User: A tryptophan on one strand of acetylcholine-binding protein, from the snail Lymnaea stagnalis, lies against the first helix of a 67-residue minibinder.

The target sequence is LDRADILYNIRQTSRPDVIPTQRDRPVAVSVSLKFINILEVNEITNEVDVVFWQQTTWSDRTLAWNSSHSPDQVSVPISSLWVPDLAAYNAISKPEVLTPQLARVVSDGEVLYMPSIRQRFSCDVSGVDTESGATCRIKIGSWTHHSREISVDPTTENSDDSEYFSQYSRFEILDVTQKKNSVTYSCCPEAYEDVEVSLNFRKKGRSEIL

The starting binder is SARQAFAEANLKEVGRILKASHERRLKRKPEEEGKEPDEEEDRKANEKFREYLDEYVDEFMAQWNAM

Folding the sequences together gives this model.
């Protein structure tokens, strides 16, 4: 098979509206945020406007193919794929996707999708003018799927929190941490999972007027 | 340009993630098949990985430039 054949087969067999669970196990989604810029902070309303990459990986075995005599990977528009319905629970704007909506699919069914997103969040920004900074917490999980359908975990591999952060930002990152939560609501027996990202950041020091 | 630098940074990070994943697969495959690692098979797999990564970059940039 060549690349065009693989893409054709994916389009013919794909069920973007059907979650690809296996043997009653949830789809395991790994997610982490890499912050690119903090554009604005409103200390009166407790809002932050952020640009970040949402590094997202999962497995969809319905996409798999034999790669012995075929390409091992192909790029696929996300419109042709099931994509986890991750949302930030404290978002106050729609995500604005800034990059091509293109995923990478490996022959074993592993999918990588890492859009650049601009989005506003409601979170605690108190202390942003202090040395210790503010800590904004962003919770990301499936909007509609409980833990038996989708599980979320932070990625286990980290790059430097500030490696890609804009050097022209009025803010600087002090630390980023991520942890998994599982919450069971009183109405329902199923738990809902999220990844909670804690962004510790502060305003840069005063302008140098020397 | 700043717009091109933005896309290249994103592609660099995607490349790093895909390379790490590729390296894990190279280690896992012989173990799952009950085989010893094969240096020639690994070299061929690495060459194909680079070719496919270049294809991703080209397609990403073509879409990026059209936006």

How do they fit together?

Expert: All structures and binding changes here come from computation, and none from experiment. That tryptophan is the target's Trp53. The binder's first helix covers it, along with Met114, Tyr164 and Leu112, while the second runs from the target's Pro71 past Arg104 to Thr99 and Pro100. The starting design is the running best until a candidate outranks it, and each candidate is built on the running best and compared with it.

User: The binder's Gln63, on the second helix, rests against the target's Pro100. What does glutamate in place of Gln63 do?

Expert: Predicted binding is essentially unchanged, so glutamine stays. Glutamate still meets Pro100, probably because the two side chains have nearly the same shape.

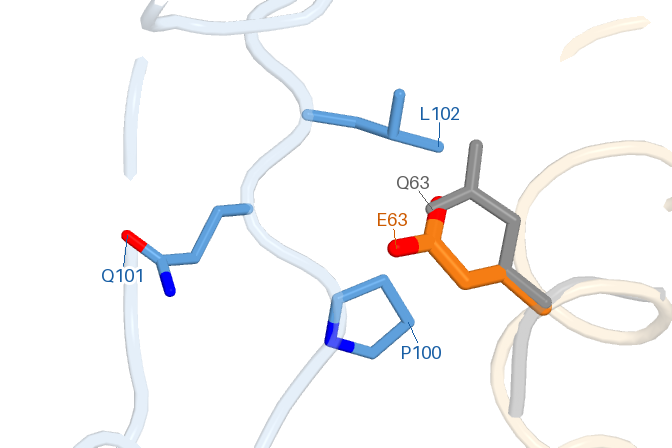
Glutamate (orange) in place of Gln63 (gray), with the target's Pro100, Gln101 and Leu102 in blue. In every panel, a dashed line is a polar contact in that particular model; the text follows the consensus of the predictions, so the two can differ.

User: What about lysine in place of Ala20 with phenylalanine in place of Tyr56? Ala20 grazes the target's Glu157, and Tyr56 lies against its Leu102 and Arg104.

Expert: The pair is strongly disfavored by the calculation and is dropped. The binder cannot be placed reliably, so there are no new contacts to read, and either mutation could be responsible.

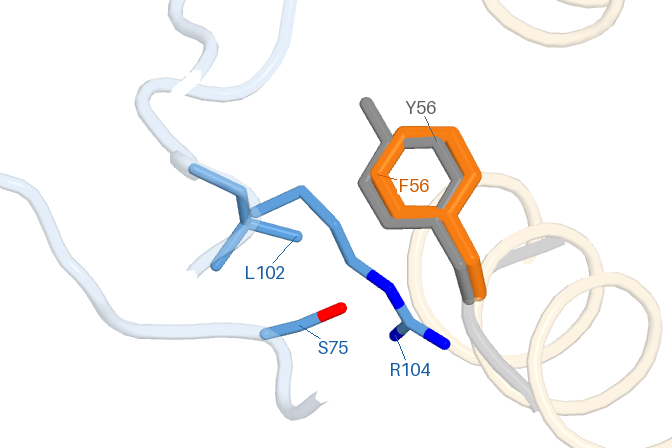
Phenylalanine in place of Tyr56, with the target's Ser75, Leu102 and Arg104.

User: Arg25, on the first helix, touches the target's Val106 and forms salt bridges with its Asp108 and Glu110. How does tyrosine in place of Arg25 fare, alongside methionine in place of Tyr56?

Expert: This candidate is a far poorer predicted binder, with no dependable bound structure. Losing a positive charge beside an acidic patch may matter, as may losing the ring at position 56.

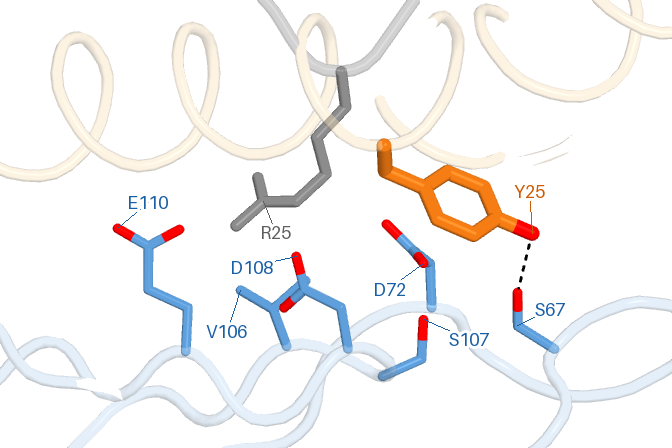
Tyrosine in place of Arg25, with the target's Val106, Asp108 and Glu110.

User: On the second helix, Tyr52 contacts the target's Pro71 and Asp72, and its backbone hydrogen-bonds to Arg104. What happens with lysine in place of Tyr52?

Expert: Predicted binding is reduced, so tyrosine stays. Lysine keeps Pro71 and the backbone bond and trades Asp72 for Gln73, while the binder's Tyr56 and Glu59 lose touch with the target's Leu102. A flexible, positive side chain may seat this helix less well.

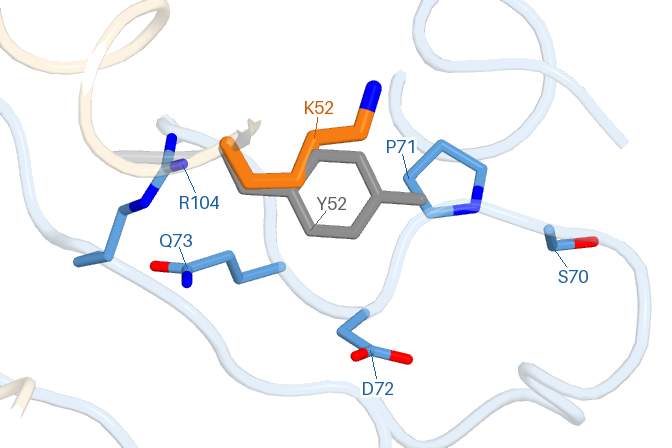
Lysine in place of Tyr52, with the target's Pro71, Asp72, Gln73 and Arg104.

User: Met67, at the binder's tail, leans on the target's Thr99 and Pro100. What about valine in place of Met67?

Expert: It ranks lower and is set aside. Valine makes no lasting contact with the target, presumably because it is too short to reach that loop.

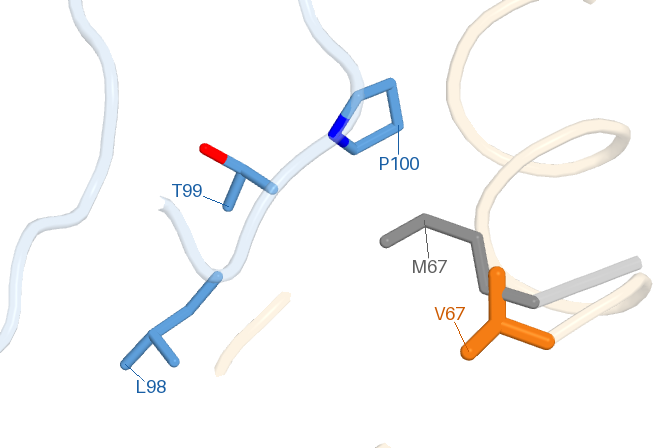
Valine in place of Met67, with the target's Leu98, Thr99 and Pro100.

User: Suppose there is asparagine in place of Arg25, by the acidic patch, and glutamine in place of Phe49, which only brushes the target's Gln73.

Expert: Together they are predicted to diminish binding sharply, and the binder's position becomes uncertain. Asparagine cannot form salt bridges, and removing phenylalanine might also loosen the binder's own core.

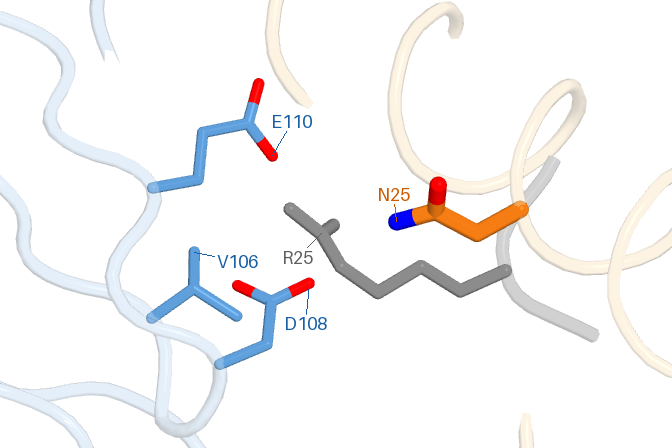
Asparagine in place of Arg25, with the target's Val106, Asp108 and Glu110.

User: Leu18, on the first helix, nestles against the target's Arg104 and Leu112. What of aspartate in place of Leu18, plus valine in place of Gln63 beside the target's Pro100?

Expert: The candidate ranks far lower, and no trustworthy arrangement emerges. Burying a charge against a leucine is usually costly, which makes aspartate the likelier cause, though valine may contribute.

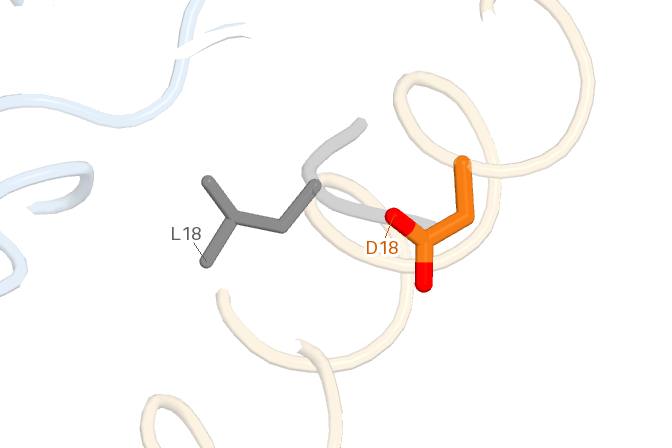
Aspartate in place of Leu18, with the old binder laid onto the new pose.

User: And tryptophan in place of the salt-bridging Arg25, with aspartate in place of Glu59, which touches the target's Leu102?

Expert: Predicted binding is greatly reduced, with no clear docking position, so the starting design remains the running best. Every candidate lacking Arg25 fares badly, suggesting that its charge matters, but each also carries another mutation.

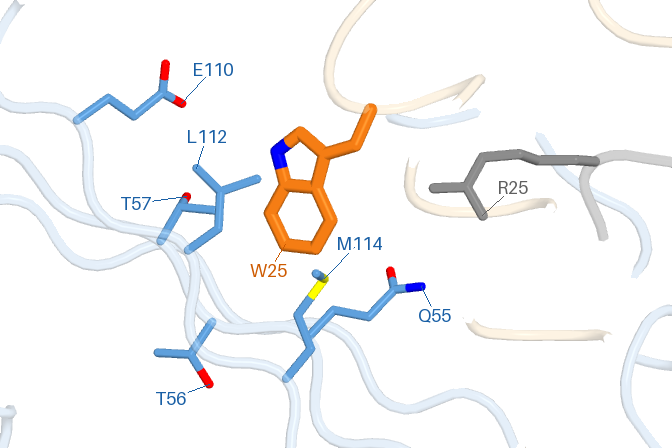
Tryptophan in place of Arg25, with the old binder laid onto the new pose near the target's Glu110, Leu112 and Met114.

User: Trp64, late in the second helix, covers the target's Thr99 and Pro100. How does tyrosine in place of Trp64 do?

Expert: It is favored by the calculation and becomes the running best. Tyrosine keeps both contacts, while the binder's Asn10 and Lys48 gain hydrogen bonds to the target's backbone at Met114 and Ser67, respectively. The smaller ring may let both helices settle more comfortably.

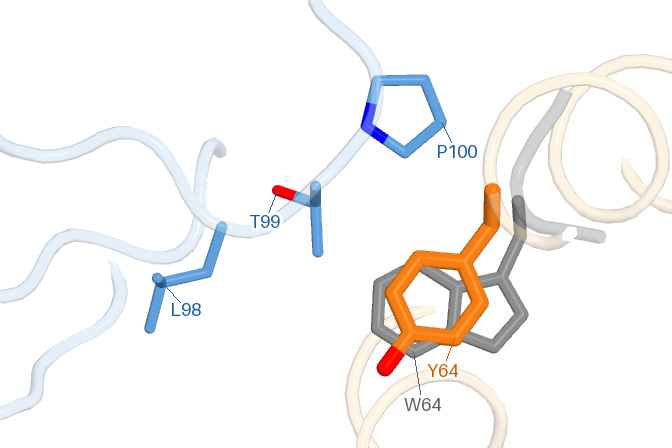
Tyrosine in place of Trp64, with the target's Leu98, Thr99 and Pro100.

User: With Tyr64 carried forward, what does phenylalanine in place of Tyr56 do alone? Tyr56 still meets the target's Leu102 and Arg104.

Expert: It makes a much poorer predicted binder that cannot be positioned with confidence. Only a hydroxyl is removed, so that group seems to matter, although the contacts do not show why.

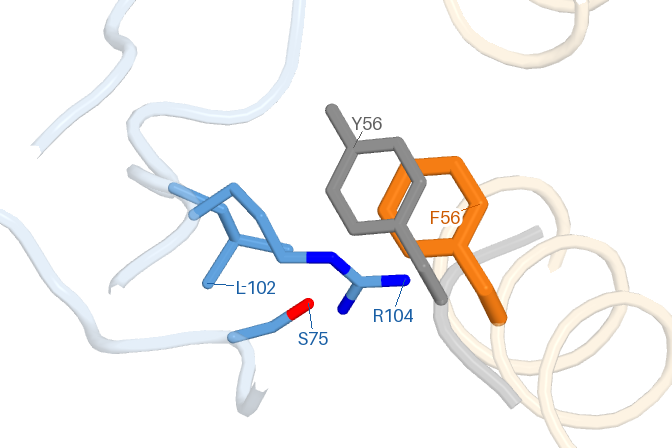
Phenylalanine in place of Tyr56, beside the target's Ser75, Leu102 and Arg104.

User: Phe60, on the second helix, presses against the target's Thr99 and Pro100. What about isoleucine in place of Phe60?

Expert: The calculation strongly disfavors it and finds no reliable complex. A flat ring stacks well on proline, and branched isoleucine, though also hydrophobic, probably cannot supply that surface.

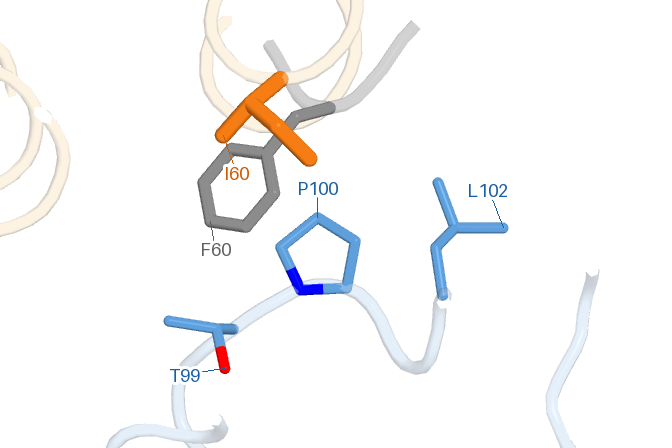
Isoleucine in place of Phe60, with the target's Thr99, Pro100 and Leu102.

User: The binder's Ala9 touches the target's Trp53, and its Lys48 bonds to the target's backbone at Ser67 and Ser70 and pairs with Asp72. What follows from glycine in place of Ala9 and arginine in place of Lys48?

Expert: Predicted binding is sharply reduced, and the placement is unresolved. Glycine may destabilize the first helix, or bulkier arginine may fit the target's loop poorly; the two effects cannot be separated.

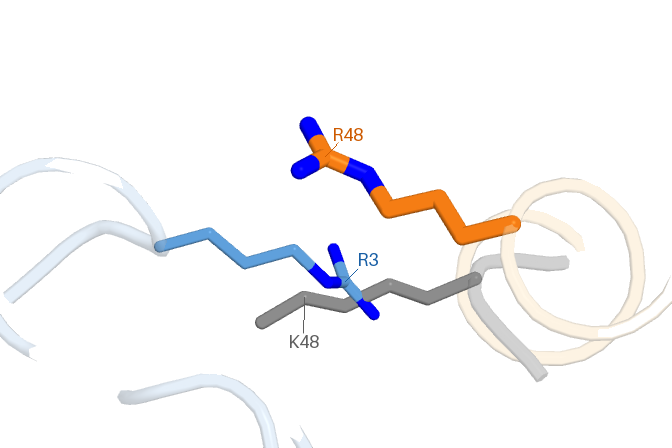
Arginine in place of Lys48, with the old binder laid onto the new pose and the target's Arg3 drawn.

User: How does lysine in place of Tyr52 fare now that Tyr64 is present? Tyr52 still sits against the target's Pro71 and Asp72.

Expert: It ranks far lower, this time without a credible bound structure. Lysine is disfavored in both backgrounds, perhaps because it brings positive charge near the target's Arg104.

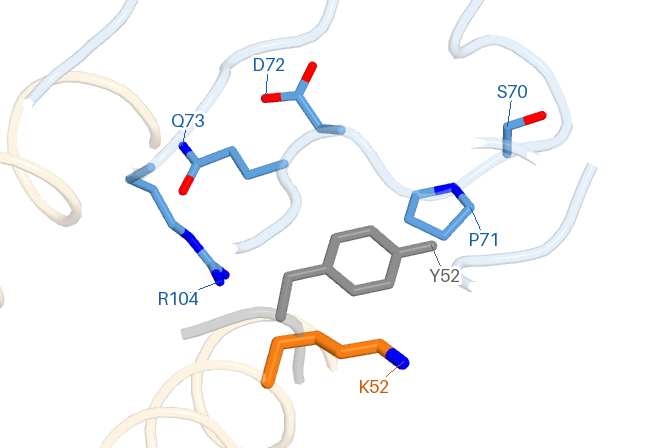
Lysine in place of Tyr52, beside the target's Pro71, Asp72 and Arg104.

User: Glu51, on the second helix, has no persistent partner on the target. What does alanine in place of Glu51 do?

Expert: Predicted binding is slightly improved, and Ala51 joins the running best. Alanine has no partner either, and the binder's Tyr56 and Glu59 lose the target's Leu102, so contacts do not explain the gain. Alanine's preference for helices might.

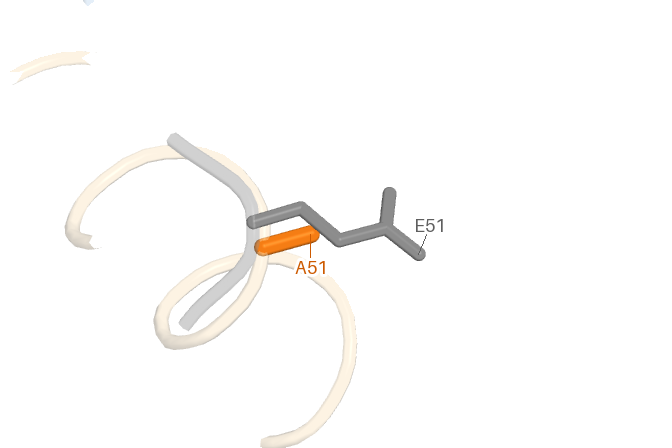
Alanine in place of the binder's Glu51.

User: Asn10 touches the target's Trp53 and bonds to its Met114 backbone, while Glu59 now forms a salt bridge with the target's Arg3. What about isoleucine in place of Asn10 and glutamine in place of Glu59?

Expert: The pair is heavily disfavored by the calculation. Isoleucine meets Trp53 and Thr99 but lacks the hydrogen bond, glutamine only skims Arg3, and the binder's Phe6 loses the target's Val51, Leu98 and Ser116. Either lost polar link, or a shifted first helix, could be responsible.

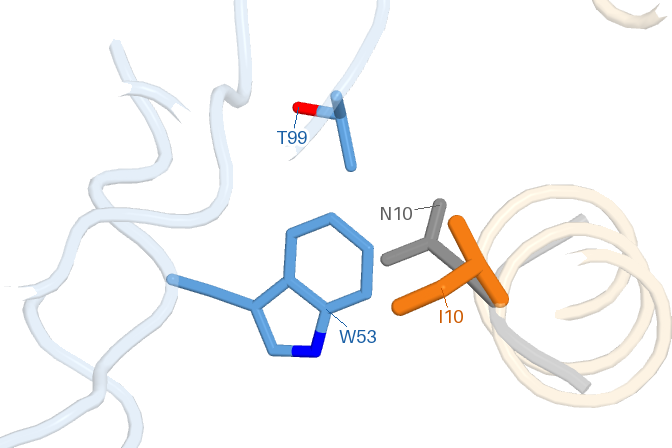
Isoleucine in place of Asn10, with the old binder laid onto the new pose by the target's Trp53 and Thr99.

User: Arg16, on the first helix, currently holds no stable contact with the target. What happens with lysine in place of Arg16?

Expert: It ranks about level, so arginine stays. Lysine gains a salt bridge to the target's Glu163 and a hydrogen bond to its Tyr164, but such links may only just repay the cost of shedding water.

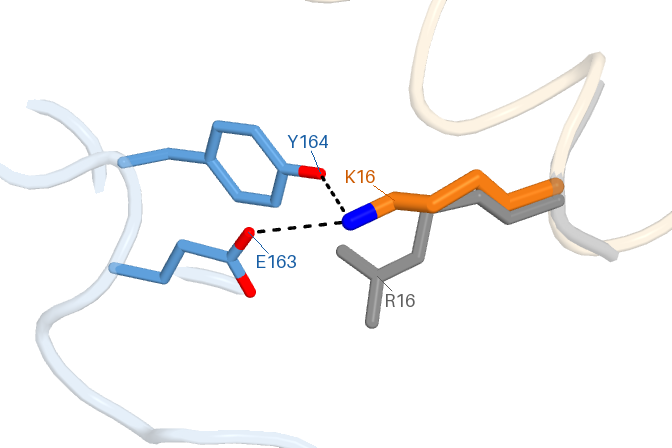
Lysine in place of Arg16, with the target's Glu163 and Tyr164.

User: Consider phenylalanine in place of Tyr56 with lysine in place of Ala66. Tyr56 now rests only on the target's Arg104, and Ala66 has no regular contact.

Expert: This is a poorer predicted binder and is not kept. Phenylalanine still lies against Arg104, and lysine finds no partner. Given the result for phenylalanine alone, the missing hydroxyl is the likelier cause.

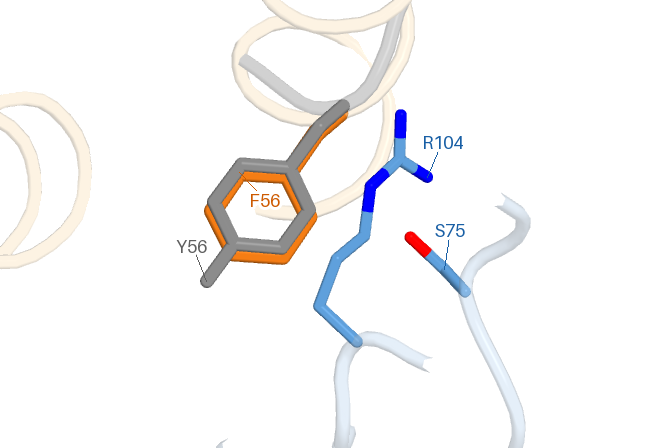
Phenylalanine in place of Tyr56, with the target's Ser75 and Arg104.

User: What about tyrosine in place of Asn10, by the target's Trp53 and Met114, with glutamate in place of Tyr52, which now touches the target's Pro71 and Gln73?

Expert: The pair is predicted to boost binding, and both enter the running best. Tyr10 spreads across Trp53, Thr99 and Met114 and keeps the bond to the Met114 backbone. Glu52 hydrogen-bonds to the target's backbone at Asp72 and Gln73, despite Asp72's like charge, and the binder's Glu55 gains a salt bridge with the target's Arg3. Broader aromatic packing and a better grip on the loop are both plausible, so neither mutation earns sole credit.

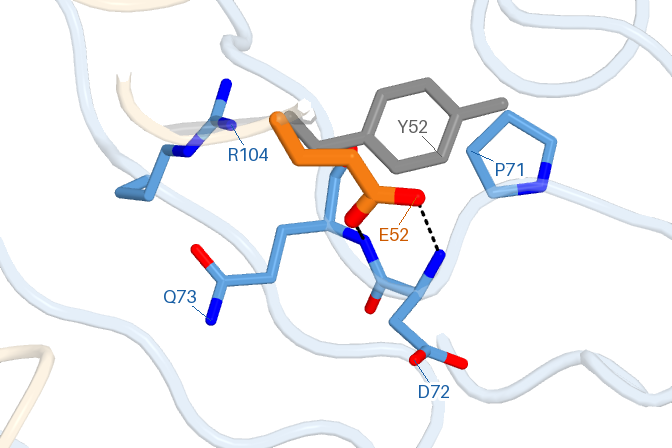
Glutamate in place of Tyr52, with the target's Pro71, Asp72, Gln73 and Arg104.

User: From there, how does histidine in place of that loop-binding Glu52 fare, with glutamate in place of Gln63, which lies against the target's Pro100 and Leu102?

Expert: Predicted binding is about the same, so neither is adopted. Histidine keeps the bond to the target's Asp72 backbone without the charge conflict, and Glu63 keeps both neighbors. The first helix loses polar links to the target's Glu110 and Glu157, which may offset any benefit.

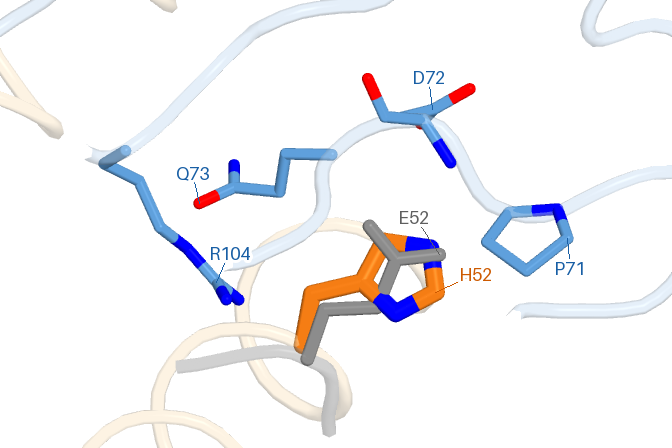
Histidine in place of Glu52, with the target's Pro71, Asp72, Gln73 and Arg104.

User: Which design ranks highest overall?

Expert: The one with tyrosine in place of Asn10, alanine in place of Glu51, glutamate in place of Tyr52 and tyrosine in place of Trp64. It is a far better predicted binder than the start, and its interface is modelled with confidence.

Its sequence is SARQAFAEAYLKEVGRILKASHERRLKRKPEEEGKEPDEEEDRKANEKFRAELDEYVDEFMAQYNAM

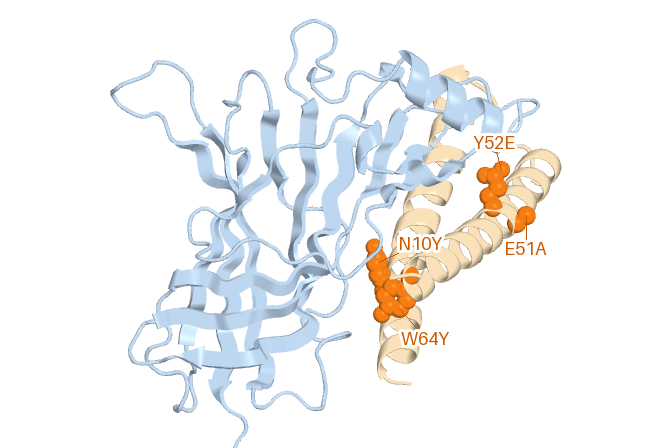
The whole final complex, with the target pale blue, the binder pale orange and the side chains that differ from the start as orange spheres.

User: So what does this target want from a binder?

Expert: On the binder's first helix, the predictions favor a design with a hydrogen-bonding aromatic ring at position 10, over the target's Trp53 and Met114. Further along, Glu13 pairs with the target's Lys34, hydrophobic Ile17 and Leu18 cover its Leu112, and positive Arg25 meets its Glu110.

On the second helix, they favor Lys48 and a hydrogen-bonding glutamate or histidine at position 52, facing the target's loop around Asp72, although support for these choices and those on the first helix comes from contacts and paired mutations. Single mutations argue more directly for tyrosine at 56 against the target's Arg104, and for Phe60, Tyr64 and a long Met67 around its Pro100. Alanine at 51 helps slightly.

The predictions disfavor lysine at 52, removing the hydroxyl at 56, trading the ring at 60 for isoleucine and shortening 67 to valine. With less certainty, they also argue against putting a negative charge at 18 or losing the positive one at 25.